The site on this alpha-mannosidase from Burkholderiales posed a problem of mixed chemistry. Aromatic and aliphatic side chains lay among amides, charged groups and exposed backbone, so a binder had to cover nonpolar surface without leaving polar groups stranded. The structures here are computed, and every effect on binding is likewise a prediction rather than a measurement.

Target sequence: MGLPGSLNRGIQAARGKYIVRVDSDDYVNANFVNILHFFLDQNPQHDAVACDYLLVDDDERVLQRANCSADPIACGIMFKREQLLAVGGYDETFLRHEEREFRVRFEMRFRIGRLELPLYRYRRHDHNMTNDVGAMSHHRERLTAKHGLDAATRAFDTTTPLPLMPQPMPAYGLQGLLRTA

Starting minibinder, 63 residues: SIEEWFKEEVDGKEGEIESAELRQISDDLENIKAEITGTVLEADGELREHRAVLNLTRWVRLD

The predicted pose of the binder on its target:
Amino acid sequence: MGLPGSLNRGIQAARGKYIVRVDSDDYVNANFVNILHFFLDQNPQHDAVACDYLLVDDDERVLQRANCSADPIACGIMFKREQLLAVGGYDETFLRHEEREFRVRFEMRFRIGRLELPLYRYRRHDHNMTNDVGAMSHHRERLTAKHGLDAATRAFDTTTPLPLMPQPMPAYGLQGLLRTA
Amino acid sequence: SIEEWFKEEVDGKEGEIESAELRQISDDLENIKAEITGTVLEADGELREHRAVLNLTRWVRLD
């Protein structure tokens, strides 16, 4: 069972009205969950909210502030539980690019709001450069076959390289998912 | 909750928050501050705007 399978188990186990994805070992602001929760409560027209983030290195040095709509990442997003279930969660056959495939399906039906506060620290790992190039290309090809070139291009065609690496150490975020209840 | 914090910061008003806006008010990546502007329906029936500042300097890891 890969990452998307683990994420789906977490989604099925969650009981709150909101579910948030936070990747293992990433730092968030101490107010991250409460602010995203407040945003969704105050903006019921949005089905999810993503916050801006700080790209950090392995020493937690801030490299840049990023716009989460221009340079989306898989984490730092809180969803209404019902809408997440309605799209059916992650496609478990996408061992890479699982978040981009999901995001294509979610955004076809639902709105993700942007919170212009950098409440998430997204760690860039400098070391993992050569593994999985073939897997990345294979799943990009599959994404194009499933959703068309325009959707695949949008999913990969950010002009700023964020994230520069795949999700580092993507652990299922079961505890993070439960914390949004 | 942010709602409870906001009500305490603006003199513990008993009214209901009808709308709210969050805005970053500092450009310093090490000293991030957010202004919360809330419109509160107060007991006299009037909508009044209140503002409070939330310091966003503490970081945690969710386990």
């Amino acid at each position: 069972m890969g990452l998307p399978g683990s994420l789906n188990r977490g989604i099925q186990a969650a009981r709150g009205k909101y579910i948030v994805r936070v990747d293992s070992d990433d730092y968030v602001n101490a107010n991250f969950v409460n602010i995203l929760h407040f945003f969704l409560d105050q903006n019921p027209q949005h089905d999810a909210v993503a916050c801006d983030y700080l790209l950090v290195d392995d020493d937690e040095r801030v490299l840049q502030r990023a716009n989460c709509s221009a340079d989306p990442i898989a984490c730092g997003i809180m969803f209404k539980r019902e809408q997440l279930l309605a799209v059916g969660g992650y496609d478990e056959t996408f061992l890479r690019h699982e978040e981009r495939e999901f995001r294509v399906r979610f955004e076809m039906r639902f709105r993700i709001g942007r919170l212009e506060l950098p409440l998430y620290r997204y760690r860039r790992h400098d070391h993992n450069m050569t593994n999985d190039v073939g897997a990345m290309s294979h799943h990009r090809e599959r994404l194009t076959a499933k959703h068309g070139l325009d959707a695949a291009t949008r999913a990969f065609d950010t002009t700023t390289p964020l994230p520069l690496m795949p999700q580092p150490m993507p652990a299922y975020g079961l505890q993070g998912l439960l914390r949004t209840a | 909750s942010i709602e409870e914090w906001f009500k305490e910061e603006v003199d513990g008003k008993e009214g209901e928050i009808e709308s709210a806006e969050l805005r970053q008010i500092s450009d310093d990546l090490e000293n991030i501050k957010a202004e919360i502007t809330g419109t509160v329906l107060e007991a006299d029936g009037e909508l009044r705007e209140h503002r409070a500042v939330l310091n966003l300097t503490r970081w945690v890891r969710l386990d």

In the starting model, the binder's first helix and strands faced target I35, F38 and L117. Its C-terminal loop ran along target residues 27 to 30, with binder W59 lying among target Y27, L119, Y120 and R121. In each round a script made replacements in the baseline, the best design up to that point.

## Round 1: position 19

S19G ranked better and became the baseline. In the binder's first strand, serine had only grazed target Q42, and glycine did the same. Removing the side chain may have let the backbone settle more comfortably, but the contacts did not explain the gain.

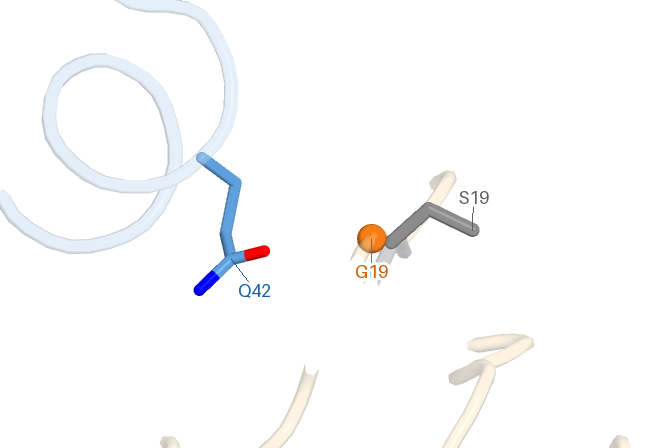
S19G beside target Q42, with the old side chain gray, the new one orange and target residues blue. Here and below, any dashes link polar atoms that lie close in one sampled model; only those that persist from model to model count as bonds in the text.

## Round 2: positions 2, 60 and 63

With I2N, V60G and D63Y, predicted affinity fell sharply, and no reliable bound arrangement emerged. Binder I2 had rested on target N34, I35 and F38, while V60 had paired its backbone with target V28; D63 had no lasting partner. Lost nonpolar packing or a looser tail could each have been responsible.

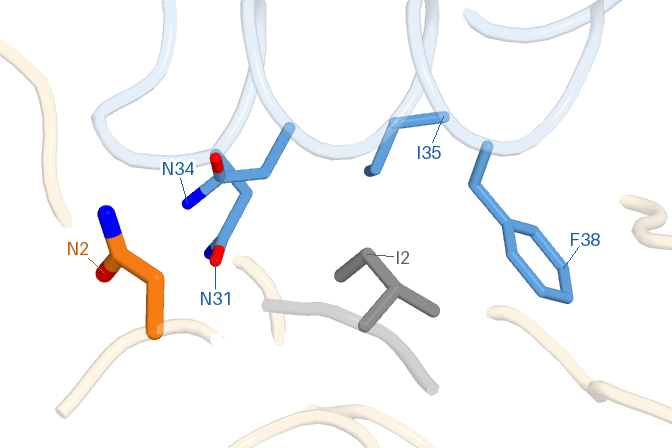
I2N overlaid on the earlier pose, with target N31, N34, I35 and F38.

## Round 3: position 22

L22E ranked far worse, and the model could not place the binder with confidence. The leucine, in the first strand, had lain against target F38 and L117. A carboxylate there would have had to shed water beside side chains offering no hydrogen bonds in return, a likely reason for the loss.

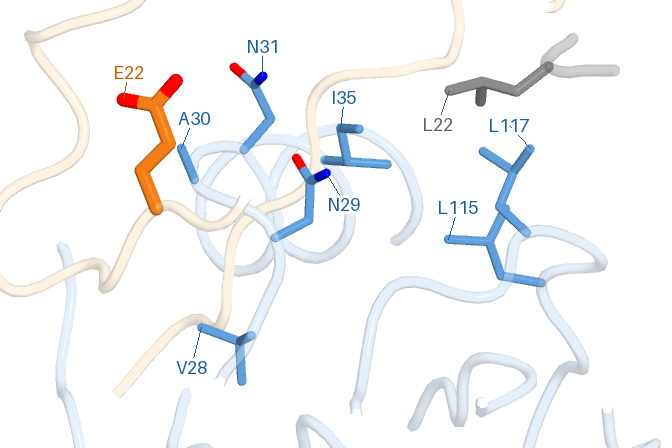
L22E overlaid on the earlier pose, with target residues including I35, L115 and L117.

## Round 4: position 34

A34I was predicted to bind worse. From the second strand, isoleucine touched target L117 as alanine had. Binder E30 reached target V62, but binder L54, L56 and W59 lost packing on target I35, N29 and Y27, respectively. Branching close to the backbone may have nudged the neighboring loop out of place.

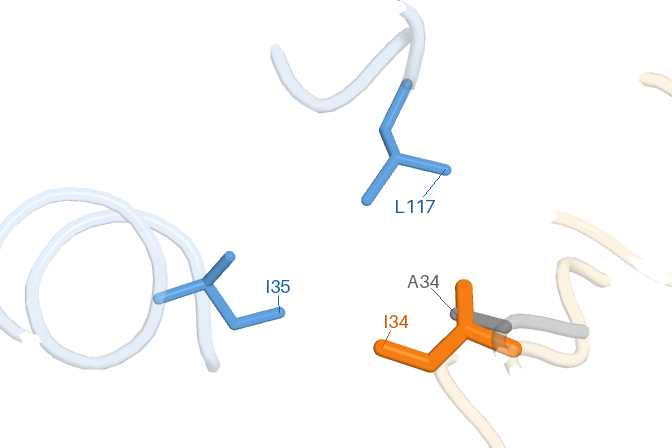
A34I with target I35 and L117.

## Round 5: positions 19 and 22

Combining G19A with L22E gave much lower predicted affinity and an uncertain placement. The glutamate had done as much on its own, probably by putting charge against target F38 and L117, so this round said little about alanine near target Q42.

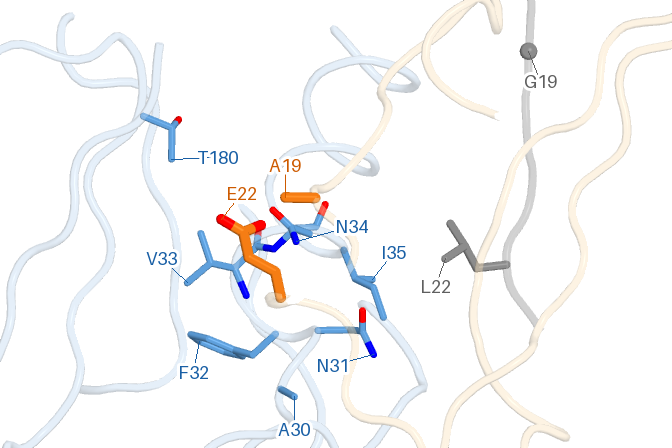
L22E and G19A overlaid on the earlier pose, with target residues including N31, N34 and I35.

## Round 6: position 63

D63N left predicted affinity essentially unchanged, and the baseline stayed. The binder's terminal aspartate had no stable contact, and asparagine only brushed target D25. Charge at this loosely engaged end seemed to matter little.

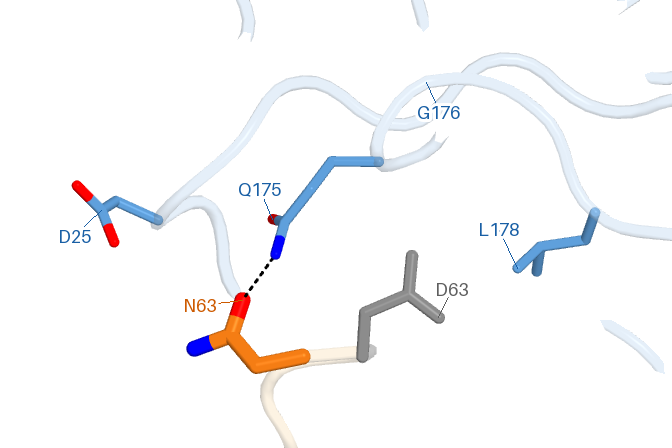
D63N with target D25, Q175, G176 and L178.

## Round 7: position 20

Predicted affinity fell with A20K. The first-strand alanine had fitted against target F38 and Q42; lysine kept only F38, and binder L54 slipped off target I35. The long, charged side chain probably suited this close approach less well than a methyl group.

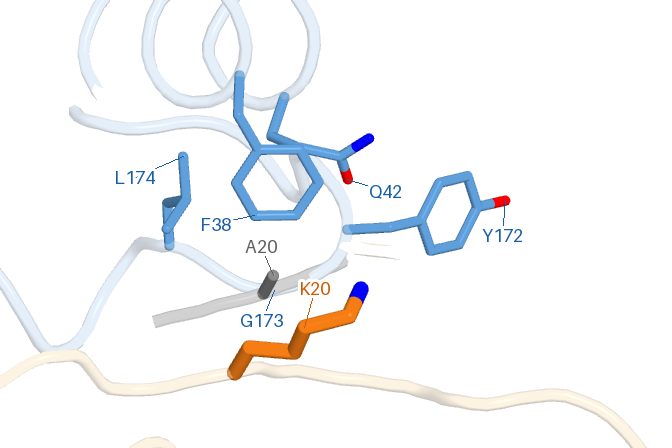
A20K with target residues including F38 and Q42.

## Round 8: positions 56 and 62

L56M with L62G ranked far worse, leaving no trustworthy model of the complex. Both were in the binder's C-terminal loop, where L56 had covered target N29, N31 and I35, and L62 had covered target V22, V28 and L178. Methionine was a more flexible substitute and glycine removed a side chain entirely, but their effects could not be separated.

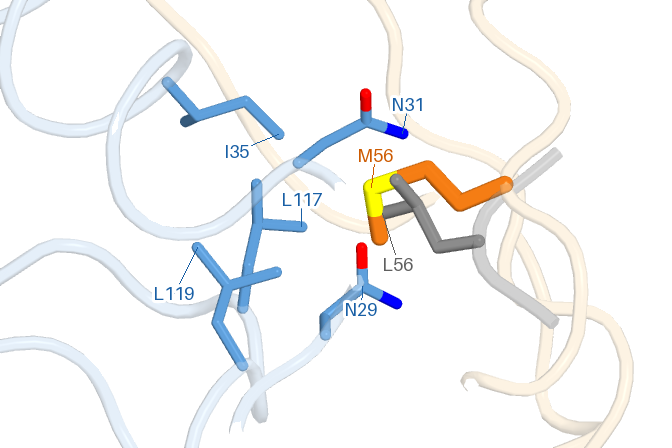
L56M with target N29, N31, I35, L117 and L119.

## Round 9: positions 18, 58 and 63

Predicted affinity rose with E18H, R58E and D63N, and all three entered the baseline. Binder E58 kept the arginine's backbone hydrogen bonds to target N29 and A30, along with its packing on A30, despite the reversed charge. Binder H18 skimmed target Q42 as glutamate had, N63 had no steady partner, and L62 lost target V22.

These contacts did not account for the improvement. Since D63N alone had been neutral, the other replacements were likelier contributors, though neither was isolated.

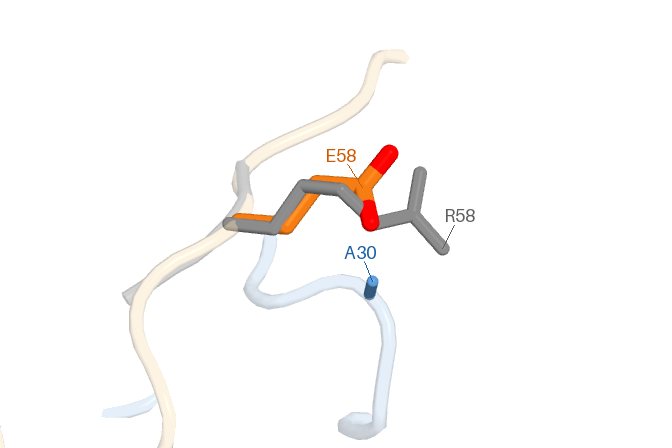
R58E beside target A30.

## Round 10: positions 3, 36 and 56

The variant carrying E3D, I36M and L56T was predicted to bind much worse. Binder positions 3 and 36 still touched target F38. Threonine added hydrogen bonds to target N29 and N31 but gave up the leucine's packing on N31 and I35. Binder L22 also lost target F38 and L115, and E58 lost its bond to N29. The new polar contacts apparently did not make up for these losses, although no single replacement could be blamed.

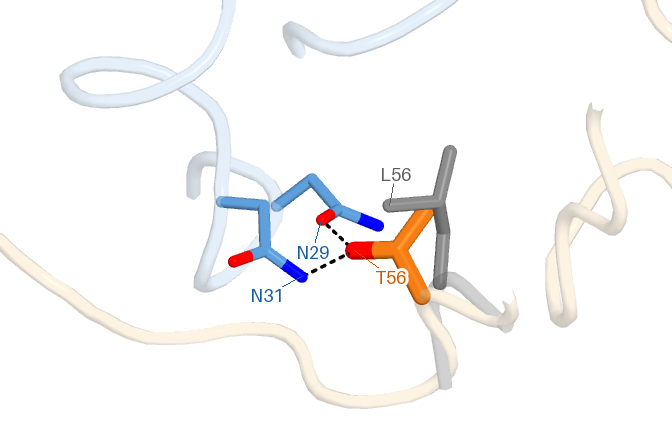
L56T with target N29 and N31, the old binder superimposed on the new pose.

## Round 11: positions 12 and 34

G12A with A34L ranked better, and both were carried forward. Binder position 12, in a loop, stayed off the target. L34 kept the alanine's contact with target L117 and extended to target I35. Binder L56 gained L117, while binder L22 lost it and binder L54 lost I35.

Leucine branches farther from the backbone than isoleucine, which may have let it bridge these nonpolar residues where A34I had not. G12A could also have helped by stiffening its loop, so the credit remained uncertain.

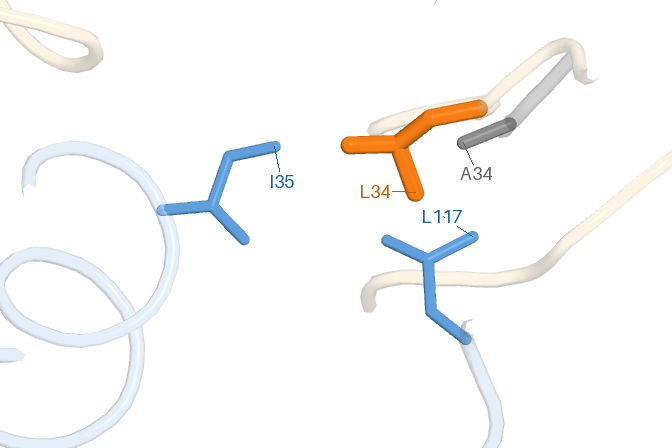
A34L with target I35 and L117.

## Round 12: positions 17, 34 and 60

After I17R, L34E and V60A, predicted affinity dropped steeply and the binder had no dependable placement. Charges had replaced binder I17, which met target F38, and L34, which met target I35 and L117. Alanine also offered less surface to target A30. Burying charge was a plausible cause, but the replacements were not tested separately.

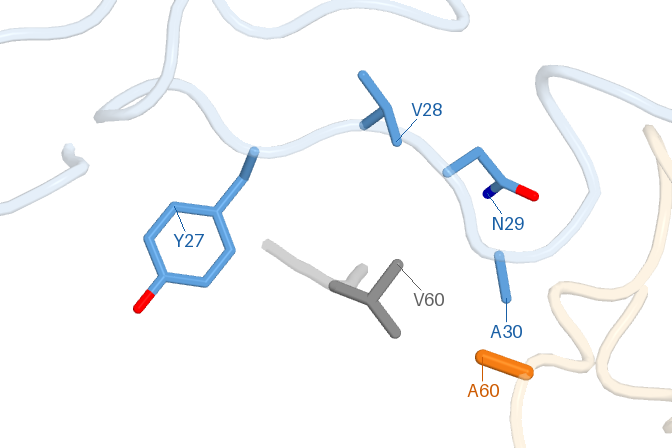
V60A overlaid on the earlier pose, with target Y27, V28, N29 and A30.

## Round 13: position 56

L56N ranked far worse. The leucine had hydrogen-bonded through its backbone to target N29 and packed against N29, N31, I35 and L117; asparagine held no steady contact. Binder E58 also lost its N29 bond and A30 packing, and binder L22 left target L115. Leucine's nonpolar bulk probably seated the loop so that nearby backbone bonds could form.

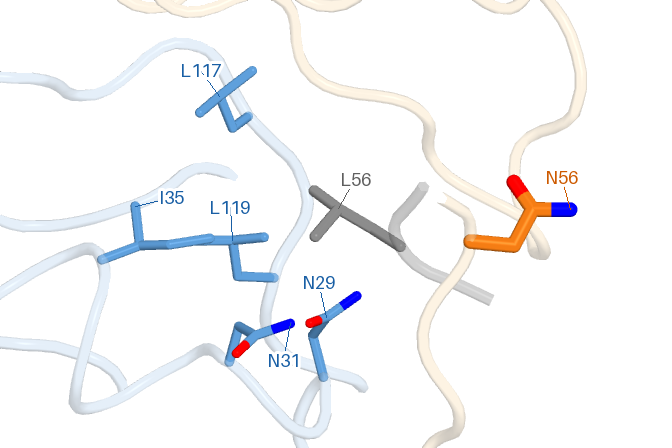
L56N with target N29, N31, I35, L117 and L119.

## Round 14: positions 2, 34 and 36

I2L, L34F and I36L together gave far lower predicted affinity, and the binder shifted. Binder L2 lost target N34, F34 traded target I35 for P118, and L36 left target F38. The first strand lost contacts with target F38 and Q42, including a backbone hydrogen bond that G19 made in the baseline. All three replacements were hydrophobic, suggesting that shape mattered as well.

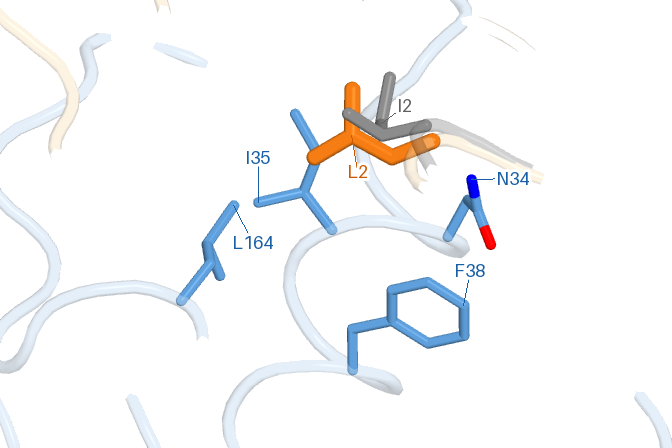
I2L with target N34, I35, F38 and L164, the old binder superimposed on the new pose.

## Round 15: positions 2, 19 and 63

With I2Q, G19F and N63Y, the design ranked much worse and yielded no convincing complex. Glutamine brought a polar group to where binder I2 had met target I35 and F38, and phenylalanine added bulk where G19 had bonded to target Q42. Either seemed a likelier cause than the change at the unattached terminus.

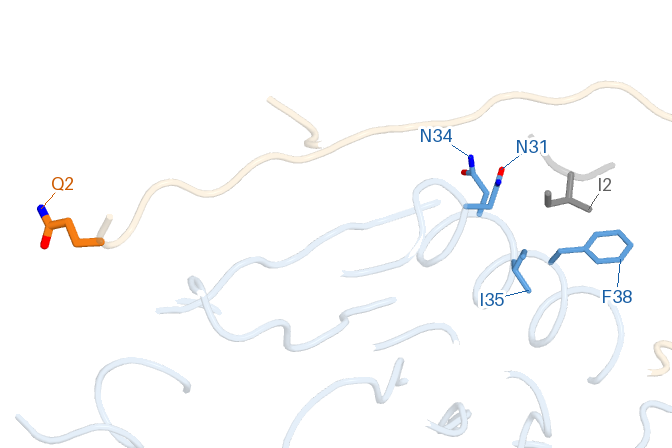
I2Q overlaid on the earlier pose, with target N31, N34, I35 and F38.

## Round 16: positions 2 and 58

Predicted affinity fell a long way with I2V and E58Y. Valine still reached target N34, I35 and F38. Tyrosine kept the backbone bonds to target N29 and A30 but lost packing on A30, and binder R61 lost its hydrogen bond to target Y27. These modest changes did not clearly explain so large a fall.

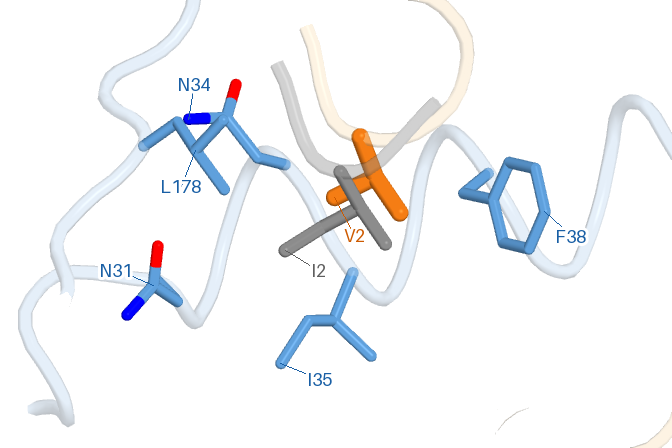
I2V with target N31, N34, I35, F38 and L178.

## Round 17: position 17

I17E was predicted to bind far worse. The first-strand glutamate still lay against target F38, while binder R61 again lost its bond to target Y27. The persisting contact probably concealed a cost, since a carboxylate is a poor substitute for hydrocarbon against an aromatic ring.

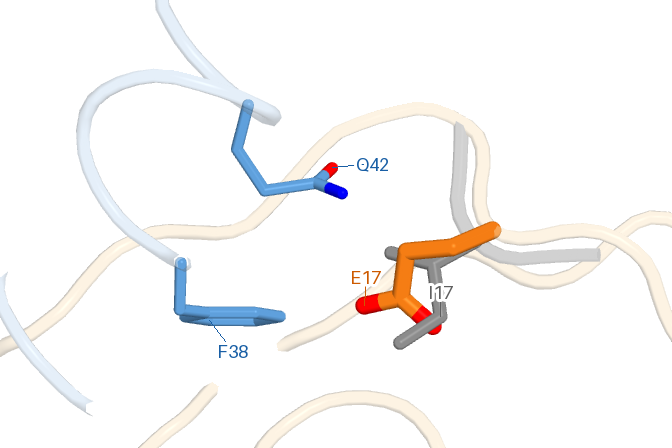
I17E with target F38 and Q42.

## Round 18: position 2

I2F ranked far worse. In the first helix, phenylalanine kept the isoleucine's contacts with target N34, I35 and F38, and binder L62 gained target L177. However, binder A20, L34 and I36 lost target Q42, I35 and F38, respectively. The larger ring may have propped the strands away from the target helix.

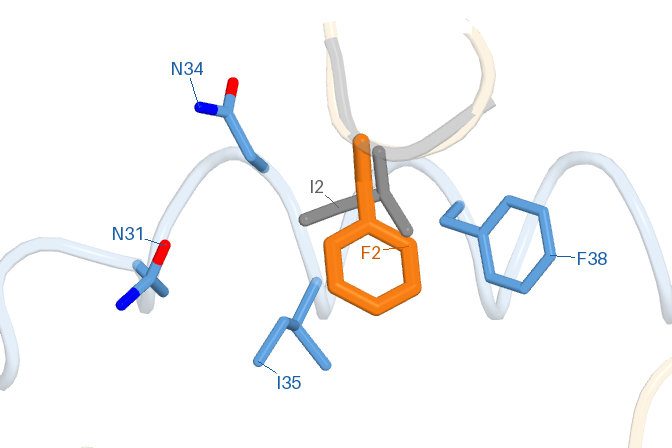
I2F with target N31, N34, I35 and F38.

## The resulting design

The best design came from round 11 and carried G12A, E18H, S19G, A34L, R58E and D63N. It ranked far better than the start, with a confidently predicted interface.

Final sequence: SIEEWFKEEVDAKEGEIHGAELRQISDDLENIKLEITGTVLEADGELREHRAVLNLTEWVRLN

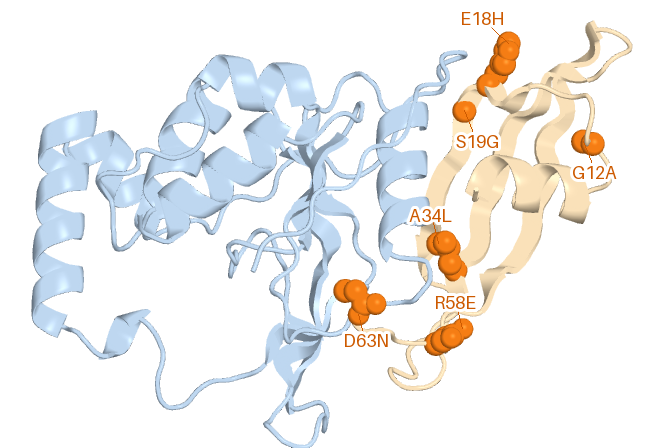
The final complex, with the target pale blue, the binder pale orange and side chains that differ from the start as orange spheres.

The predictions favored closely fitted nonpolar side chains over target I35, F38, L115 and L117: isoleucine at binder positions 2 and 17, and leucine at 22, 34 and 56. Single replacements supported all of these except L34, which arrived with G12A. Beside target Q42, they favored small residues, binder G19 and A20.

In the modelled tail, binder L56, E58 and V60 made backbone hydrogen bonds to target V28, N29 and A30. Binder W59 packed broadly alongside, although it was never varied, and position 63 tolerated either aspartate or asparagine.

The predictions argued against charge facing target F38, polar side chains at binder 56, isoleucine at 34 and any tested departure from isoleucine at 2. They favored hydrophobic groups shaped to fit without displacing their neighbors.